# A helical minibinder against a PAS domain-containing protein

The binder covered a surface of its target, a PAS domain-containing protein, where helices and loops met a set of strands. Proline, methionine and leucine side chains formed a nonpolar patch there, bordered by arginines and acidic residues.

Target sequence: MGFDHKTHDIQPVLSSDDVPLEAARALYILWDDKRGQRLMPARRDFDPANMRALLEDIVLFDVDGAESRLRVRLHGTRIVQMSGLDLTGKYLDQIPGSENVGRRCQWVIAHKAPTFIRKVQLEWSQRSYRRYDVLALPLSANDKDVNMILFHLTFE

Starting sequence of the 65-residue minibinder: MDFRELKEAVRFGFYSKDWNKKELIELFYAFFAETTDEEDKRNFDYYEELVREYIKELFRKRERR

Predicted starting complex, target first:
Amino acid sequence: MGFDHKTHDIQPVLSSDDVPLEAARALYILWDDKRGQRLMPARRDFDPANMRALLEDIVLFDVDGAESRLRVRLHGTRIVQMSGLDLTGKYLDQIPGSENVGRRCQWVIAHKAPTFIRKVQLEWSQRSYRRYDVLALPLSANDKDVNMILFHLTFE
Amino acid sequence: MDFRELKEAVRFGFYSKDWNKKELIELFYAFFAETTDEEDKRNFDYYEELVREYIKELFRKRERR
């Protein structure tokens, strides 16, 4: 199925059972635990000392203000290894091939909910033959507006 | 001690949490407190210096931007 051109198949993650990969599931469980009764946890809820085995596989995006412009705040080093690119500090809209990443982020912003998508092509890198599964998790400083998005990538 | 995981945690503290040098070195002490590896214990001063140099490198890169 041609996933990259249709986002209507994006489904919310409703429980850890919706994330069948061990590492991604562990991050979902942490996210769900940290939010507690809130809709979304905040950046302050995440301590790197408690995320050790997960960190090299994450991407963190800032969602900038009124335009919801997406900036890569951090590329985990496994992602740098697999893609050949460290996009830390770059705006997503300046990266060729990032359109579907942007659509996933906008879905997360609009729905304020996590999603998990399998067999995504690595379109923003010269290594586009590679595929990954992505868990996308919203964060919020005020439990209303998504201000960051946390990705976990599992490469095939 | 998994030094790769420690460096990743330092990167997260630096880029995502905006932690200062004092906060970042505390990650080394937290990781070291949990190690059971005798080689790690023998090389405490060496690993501490490596982490401090890595932290300095991150701040130097920010100053160049």
């Amino acid at each position: 199925m041609g996933f990259d051109h249709k986002t209507h198949d994006i489904q919310p993650v409703l429980s850890s059972d919706d994330v069948p990969l061990e590492a991604a599931r562990a991050l979902y469980i942490l996210w769900d635990d940290k939010r507690g009764q809130r809709l979304m946890p905040a950046r302050r809820d995440f301590d790197p000392a408690n995320m050790r085995a997960l960190l090299e596989d994450i991407v963190l995006f800032d969602v900038d203000g009124a335009e919801s412009r997406l900036r890569v705040r951090l590329h985990g080093t496994r992602i740098v290894q697999m893609s050949g690119l460290d996009l830390t500090g770059k705006y997503l809209d300046q990266i060729p091939g990032s359109e579907n990443v942007g659509r996933r982020c906008q879905w997360v912003i609009a729905h304020k909910a996590p999603t998990f998508i399998r067999k995504v092509q690595l379109e923003w890198s010269q290594r586009s033959y590679r595929r990954y599964d992505v868990l996308a998790l919203p964060l919020s400083a005020n439990d209303k507006d998504v201000n960051m998005i946390l990705f976990h990538l599992t490469f095939e | 001690m998994d030094f790769r995981e420690l460096k990743e945690a330092v990167r997260f503290g630096f880029y995502s949490k905006d932690w200062n040098k004092k906060e970042l070195i505390e990650l080394f002490y937290a990781f070291f407190a949990e190690t059971t590896d005798e080689e790690d214990k023998r090389n405490f001063d060496y690993y501490e210096e490596l982490v401090r140099e890595y932290i300095k490198e991150l701040f130097r890169k920010r100053e160049r931007r």

All structures and outcomes described here were predicted by computation, and none was measured in an experiment.

The binder had three helices. The first laid Phe12 against target Pro48, Met51, Leu55, Ile58 and Leu74, while the second reached target Pro48, Ala49 and Arg52. Each design was made by mutating the running best, initially the starting binder, and was judged against it.

## The first helix and the nonpolar patch

In design 1, Lys17Gln+Lys61Glu strengthened predicted binding. At the end of the first helix, Gln17 kept the lysine's hydrogen bonds to the backbone of target Arg43 and Phe46, and also rested against Arg43. Binder Phe12 gained contact with target Phe46, and binder Ser16 a backbone hydrogen bond to target Arg73. Position 61, in the third helix, made no lasting contact before or after. Removing positive charge near a target arginine may have helped, although neither mutation was tested alone. Both were carried forward.

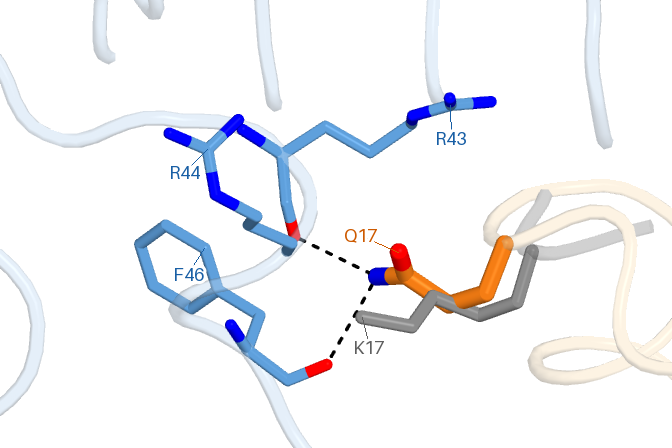
Lys17Gln beside target Arg43, Arg44 and Phe46, with the old side chain in gray, the new one in orange and target residues in blue. Here and below, any dashes link polar atoms that lie close in one sampled model; a bond that most other predictions lack is treated as absent in the text.

For design 2, Phe12Glu, binding was expected to fall far below that of the running best. The phenylalanine had touched target Phe46, Pro48, Met51, Leu55 and Leu74, whereas the variant could not be placed reliably on the target. Burying a carboxylate among nonpolar groups strips it of water without compensation, a likely reason for the loss.

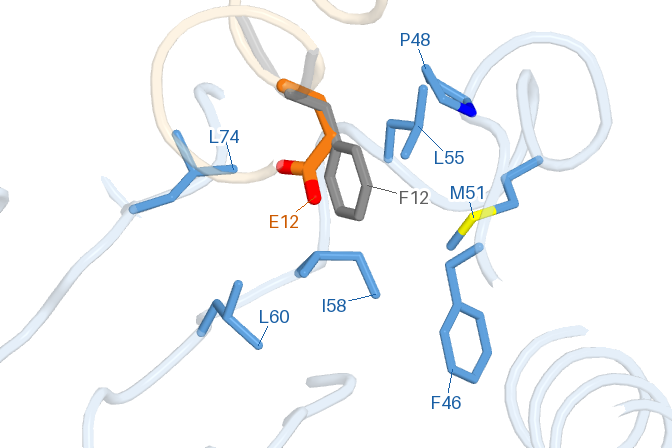
Phe12Glu, laid onto the earlier design's pose, among target Phe46, Pro48, Met51, Leu55 and Leu74.

When Glu8Leu+Ala9Gln was applied in design 3, predicted binding dropped steeply. Leu8 still lay against target Leu55, Glu56 and Thr77, but lacked the glutamate's hydrogen bonds to the side chain and backbone of Thr77. Gln9 kept the alanine's contact with target Pro48 and extended to Leu55, while binder Leu27 lost target Ala49. Either the missing hydrogen bonds or crowding at position 9 could have contributed.

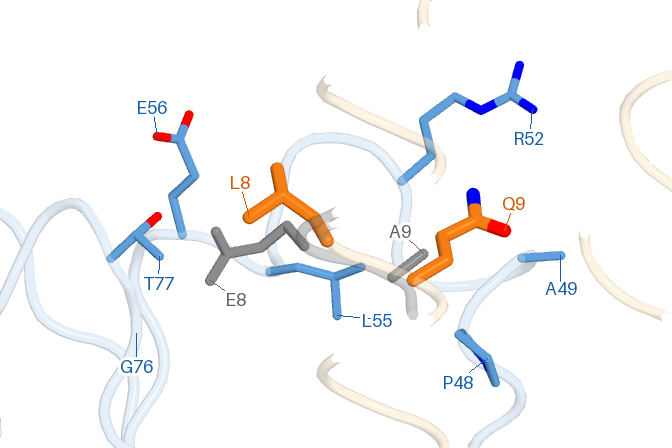
Glu8Leu+Ala9Gln near target Pro48, Leu55, Glu56 and Thr77.

Modelled binding after Phe12His, design 4, deteriorated greatly. No dependable bound arrangement emerged to replace the phenylalanine's contacts. Histidine is aromatic, but smaller and more polar, which suggested that the patch needed a hydrophobic surface and that a ring alone was insufficient.

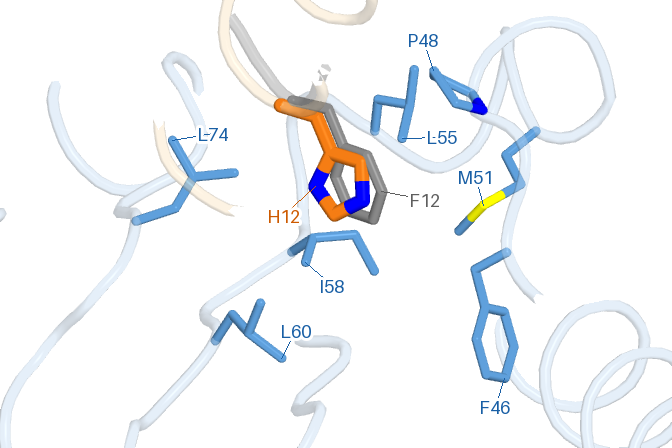
Phe12His, superimposed on the earlier design's pose, among target Phe46, Pro48, Met51, Leu55 and Leu74.

With Glu8Lys+Phe31Gln, design 5 was expected to bind much less tightly. Binder Glu8 had hydrogen-bonded to target Thr77, and Phe31, in the binder's second helix, had leaned on target Arg52. The variant's position was too uncertain for new contacts to be read, and the charge reversal could not be separated from the loss of the ring.

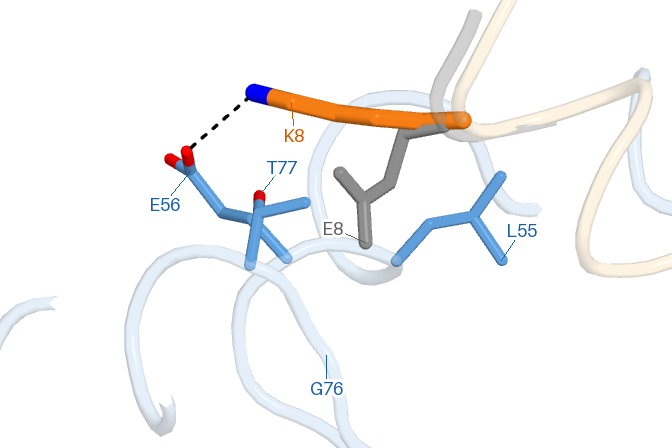
Glu8Lys beside target Leu55, Glu56, Gly76 and Thr77.

## Helix ends and the connecting loop

In design 6, Ser16Ala strengthened computed binding. Near the end of the first helix, both residues hydrogen-bonded through their backbone to target Arg43 and Arg73, so the contacts did not explain the gain. Alanine favors helices more than serine does and may have steadied this turn. The design became the running best.

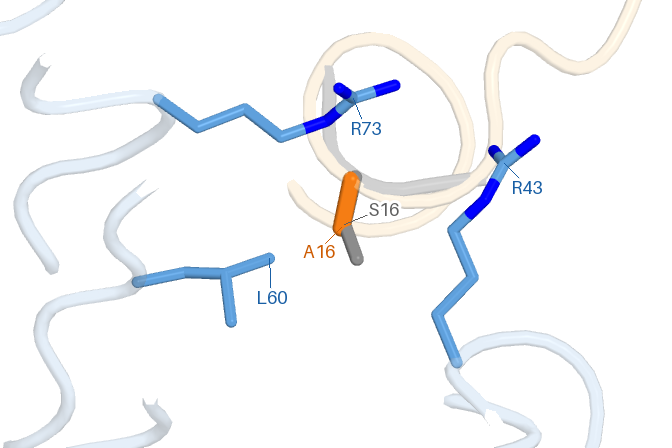
Ser16Ala near target Arg43, Leu60 and Arg73.

For design 7, Arg62Lys, binding was expected to stay level with the running best. Neither residue at this third-helix position engaged the target consistently, and the positive charge was conserved. The mutation was not kept.

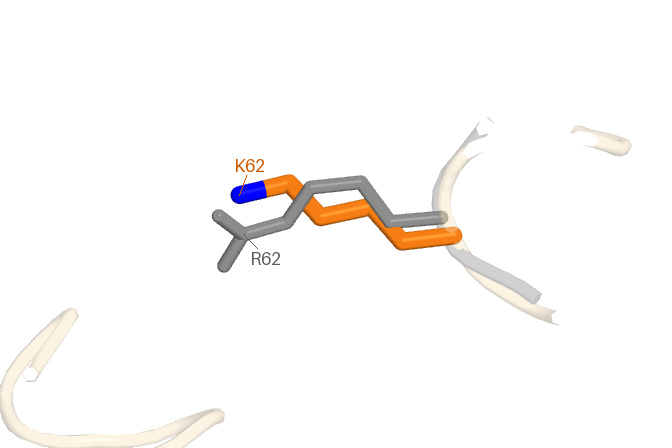
Arg62Lys, with no target residue near enough to be drawn.

When Glu5Ser+Trp19Ile was applied in design 8, predicted binding went down sharply. Binder Glu5, early in the first helix, had touched target Arg52, and Trp19, in the following loop, had covered target Pro48. Neither smaller replacement maintained contact. Binder Gln17 also lost its hydrogen bonds to the target backbone, and binder Phe12 exchanged target Leu74 for Asp47. The pair appeared to unsettle the first helix, with each mutation's share unknown.

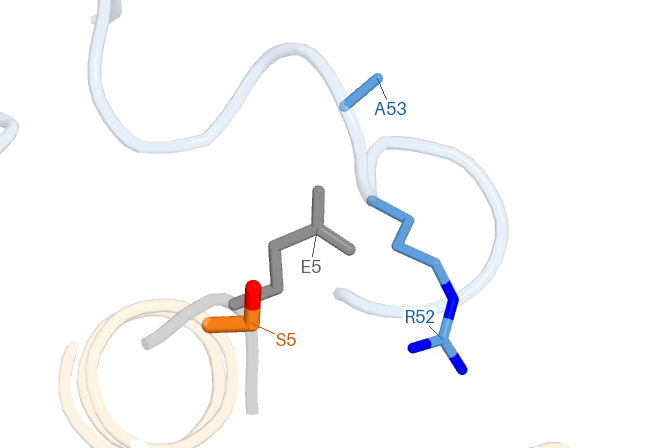
Glu5Ser beside target Arg52 and Ala53.

## The borders of the patch

Computed binding after Arg11Met+Gln17Met, design 9, deteriorated. Binder Arg11, midway along the first helix, had formed a salt bridge with target Asp86 and a hydrogen bond to the backbone of target His75. Met11 merely touched target Leu74 and Thr77. Met17 lay against target Arg43 and Arg44 without the glutamine's hydrogen bonds. Nonpolar contact apparently did not repay the polar interactions lost across the two sites.

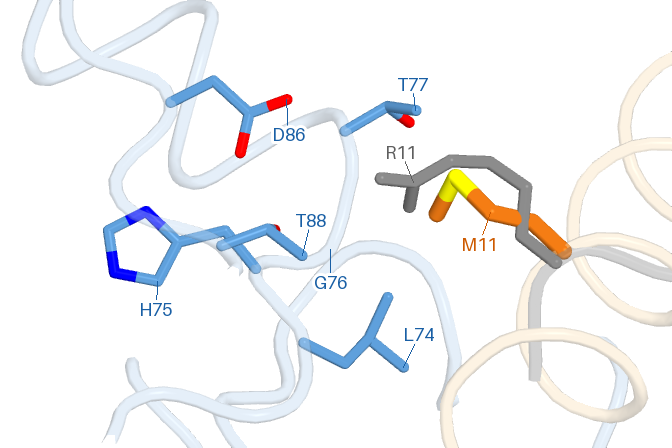
Arg11Met near target Leu74, His75, Thr77 and Asp86.

With Glu8Lys+Phe31Glu, design 10 was expected to bind far less tightly. Both replacements formed salt bridges, Lys8 with target Glu56 and Glu31 with target Arg52. However, the hydrogen bonds to target Thr77 and the ring against Arg52 were gone, and binder Glu5, Arg11 and Leu27 lost contacts. Exposed salt bridges often yield little because water competes for the charges, which may be why these did not compensate.

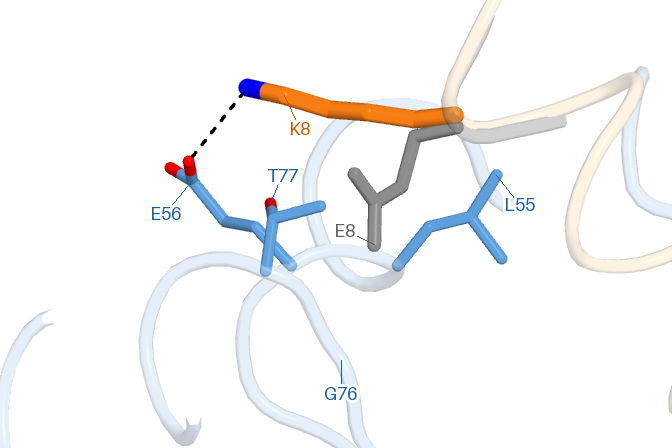
Glu8Lys with target Leu55, Glu56, Gly76 and Thr77.

In design 11, Leu27Ala weakened predicted binding. From the second helix, leucine had reached target Pro48 and Ala49, while alanine held neither. The salt bridge between binder Glu34 and target Arg52 also disappeared. This single mutation suggested that the leucine's bulk helped seat the second helix.

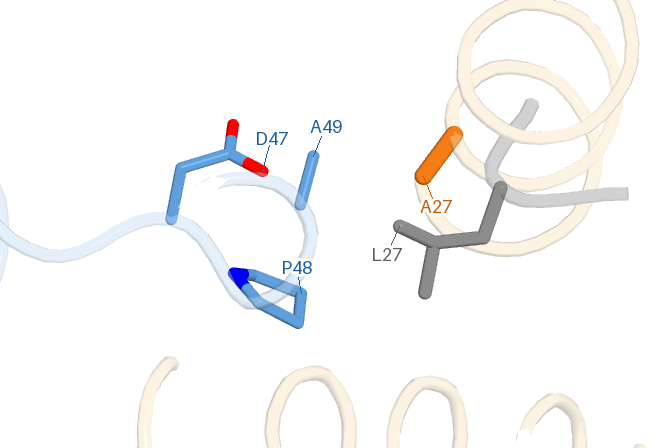
Leu27Ala beside target Asp47, Pro48 and Ala49.

For design 12, Glu8His+Arg11Lys+Phe31His, binding was expected to decrease greatly relative to the running best. His8 touched target Glu56 and Thr77 but gave up Leu55 and the hydrogen bonds to Thr77. Lys11 preserved the bond to the backbone of target His75 without bridging to Asp86, and His31 only grazed target Arg52. With interactions lost at every mutated site, no single cause could be assigned.

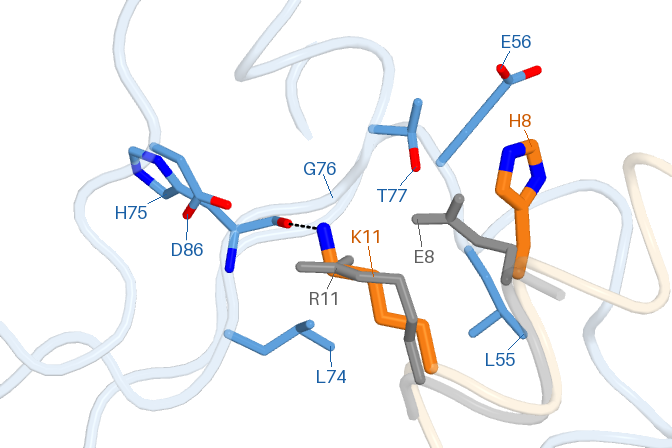
Glu8His+Arg11Lys near target Leu55, Glu56, His75, Thr77 and Asp86.

When Tyr15Ser was applied in design 13, modelled binding went down. This first-helix position retained its backbone hydrogen bond to target Arg73, but no longer covered target Leu74 and Thr88. Binder Arg11 lost its salt bridge to target Asp86, and binder Ala16 its bond to target Arg73. The ring therefore seemed to support its neighbors as well as supplying contact surface.

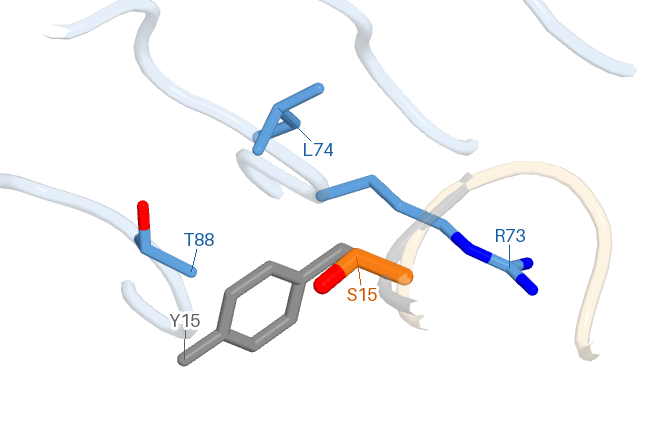
Tyr15Ser beside target Arg73, Leu74 and Thr88.

## The second helix, the tail and their neighbors

Predicted binding after Ala30Arg+Leu50Glu+Phe59Lys, design 14, improved. In the second helix, Ala30 had only brushed target Arg52, whereas Arg30 formed a salt bridge with target Asp47. Positions 50 and 59, in the third helix, had no persistent target contact in either form. Binder Arg65, at the tail, gained a salt bridge to target Asp86 and a hydrogen bond to the backbone of target Thr88. The new charge pair at position 30 was a plausible contributor, but so was an indirect effect of the third helix on the tail. All three mutations entered the running best.

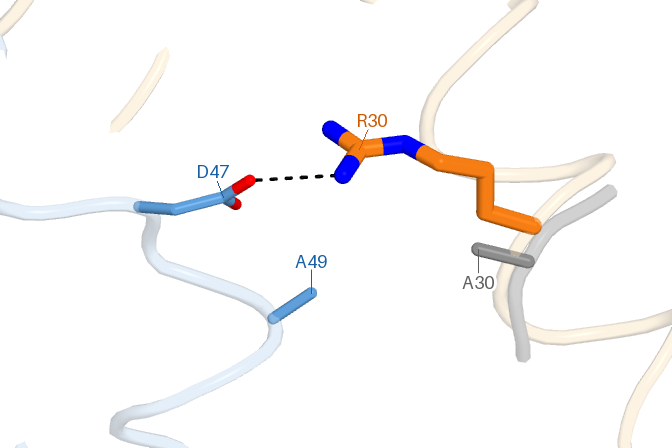
Ala30Arg near target Asp47 and Ala49.

With Phe12Val+Arg30His, design 15 was expected to bind less tightly. Val12 retained target Pro48, Leu55 and Leu74 but did not reach Met51. His30 lost the bridge to target Asp47 and only skimmed Ala49 and Arg52. Valine seemed to preserve part of the hydrophobic fit, unlike glutamate or histidine at position 12, although either mutation could have caused the decline.

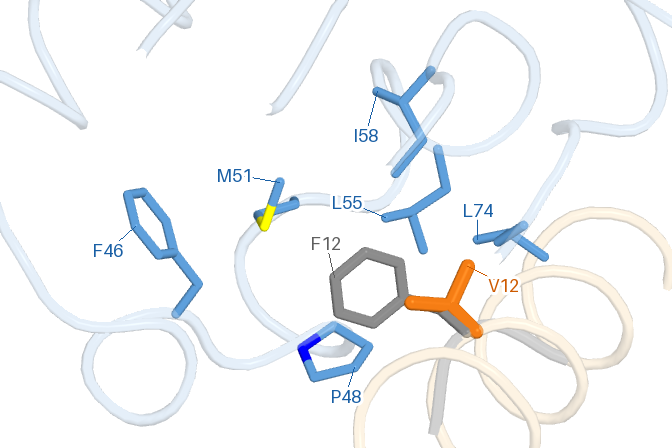
Phe12Val among target Pro48, Met51, Leu55 and Leu74.

In design 16, Tyr29Lys+Arg65Gln left computed binding essentially unchanged. Position 29, in the second helix, made no stable target contact with either residue. Gln65 lost the salt bridge to target Asp86 but still touched target Thr88 and hydrogen-bonded to its backbone, suggesting that the tail's bridge was dispensable. Neither mutation was kept.

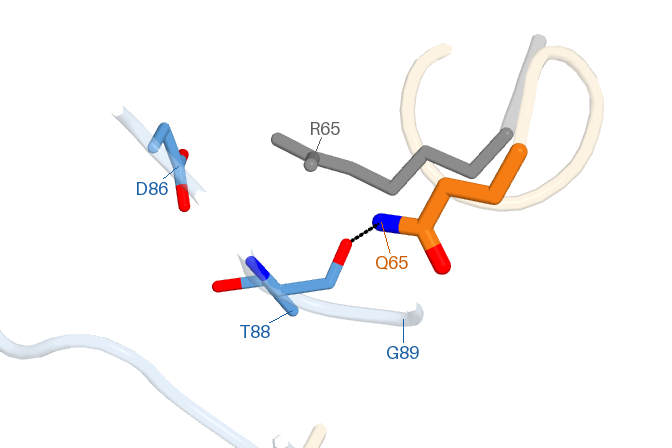
Arg65Gln beside target Asp86, Thr88 and Gly89.

For design 17, Glu8Ala+Phe31Met, binding was expected to remain level with the running best. Ala8 touched only target Leu55, shedding both the hydrogen bonds to Thr77 and the like-charge approach to Glu56. Met31 preserved the phenylalanine's contacts with target Ala49 and Arg52. The Thr77 bonds were thus not essential in this setting, perhaps because relief of repulsion offset their loss. The earlier declines involving position 8 might instead have reflected bulkier replacements or the accompanying mutations. The running best was retained.

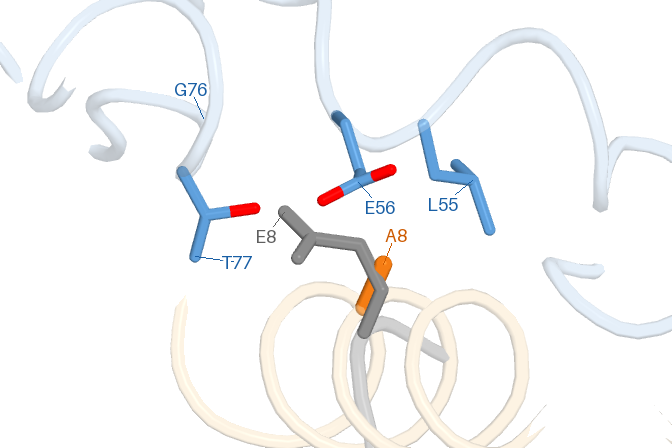
Glu8Ala near target Leu55, Glu56 and Thr77.

When Ala9Ser+Arg30Tyr was applied in design 18, predicted binding fell. Ser9 touched target Pro48 as alanine had, while Tyr30 traded the salt bridge to target Asp47 for contact with Ala49. Binder Asp18 also lost its bridge to target Arg43. The result again fitted a useful positive charge at position 30, although a hydroxyl beside the nonpolar patch might also have been costly.

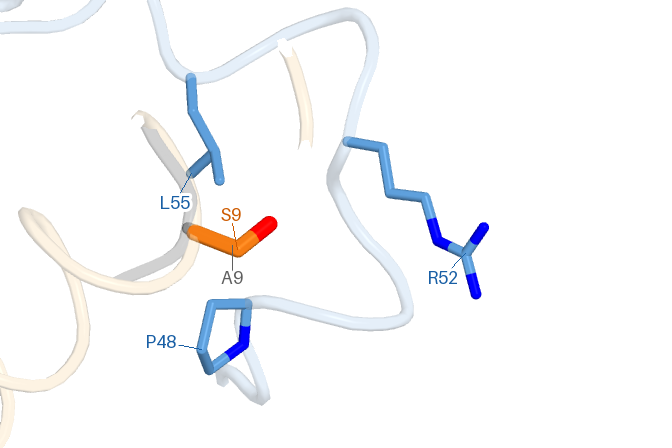
Ala9Ser beside target Pro48, Arg52 and Leu55.

## The whole interface

The overall best was design 14, which carried Ser16Ala+Lys17Gln+Ala30Arg+Leu50Glu+Phe59Lys+Lys61Glu. It was predicted to bind far better than the starting binder, with a confidently modelled interface.

Final sequence: MDFRELKEAVRFGFYAQDWNKKELIELFYRFFAETTDEEDKRNFDYYEEEVREYIKELKRERERR

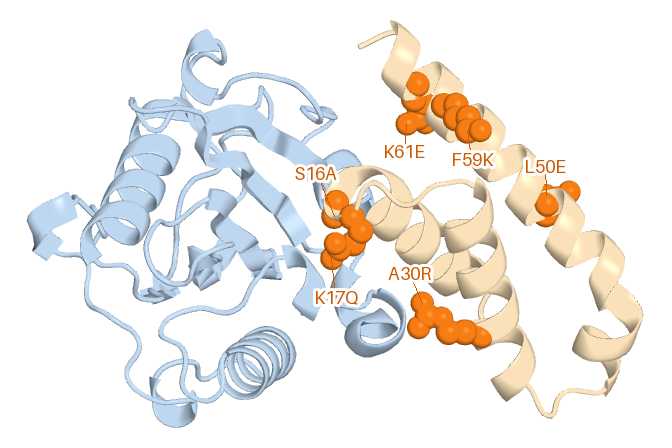
The final complex, with the target in pale blue, the binder in pale orange and side chains that differ from the start as orange spheres.

The predictions favored large side chains with ample nonpolar surface over the target's patch. Single mutations supported binder Phe12 against target Pro48, Met51, Leu55 and Leu74, binder Tyr15 against target Leu74 and Thr88, and binder Leu27 against target Pro48. Alanine was also preferred to serine at binder position 16.

Evidence from combined mutations was less direct. On the binder, it favored Arg11 facing target Asp86, Arg30 facing target Asp47, a neutral hydrogen-bonding Gln17, a small Ala9, phenylalanine or methionine at position 31, and retention of Glu5 and Trp19. Position 8 accommodated glutamate or, alongside Met31, alanine. The predictions disfavored polar residues at position 12, short side chains at positions 15 and 27, and new salt bridges gained at the expense of existing close contacts.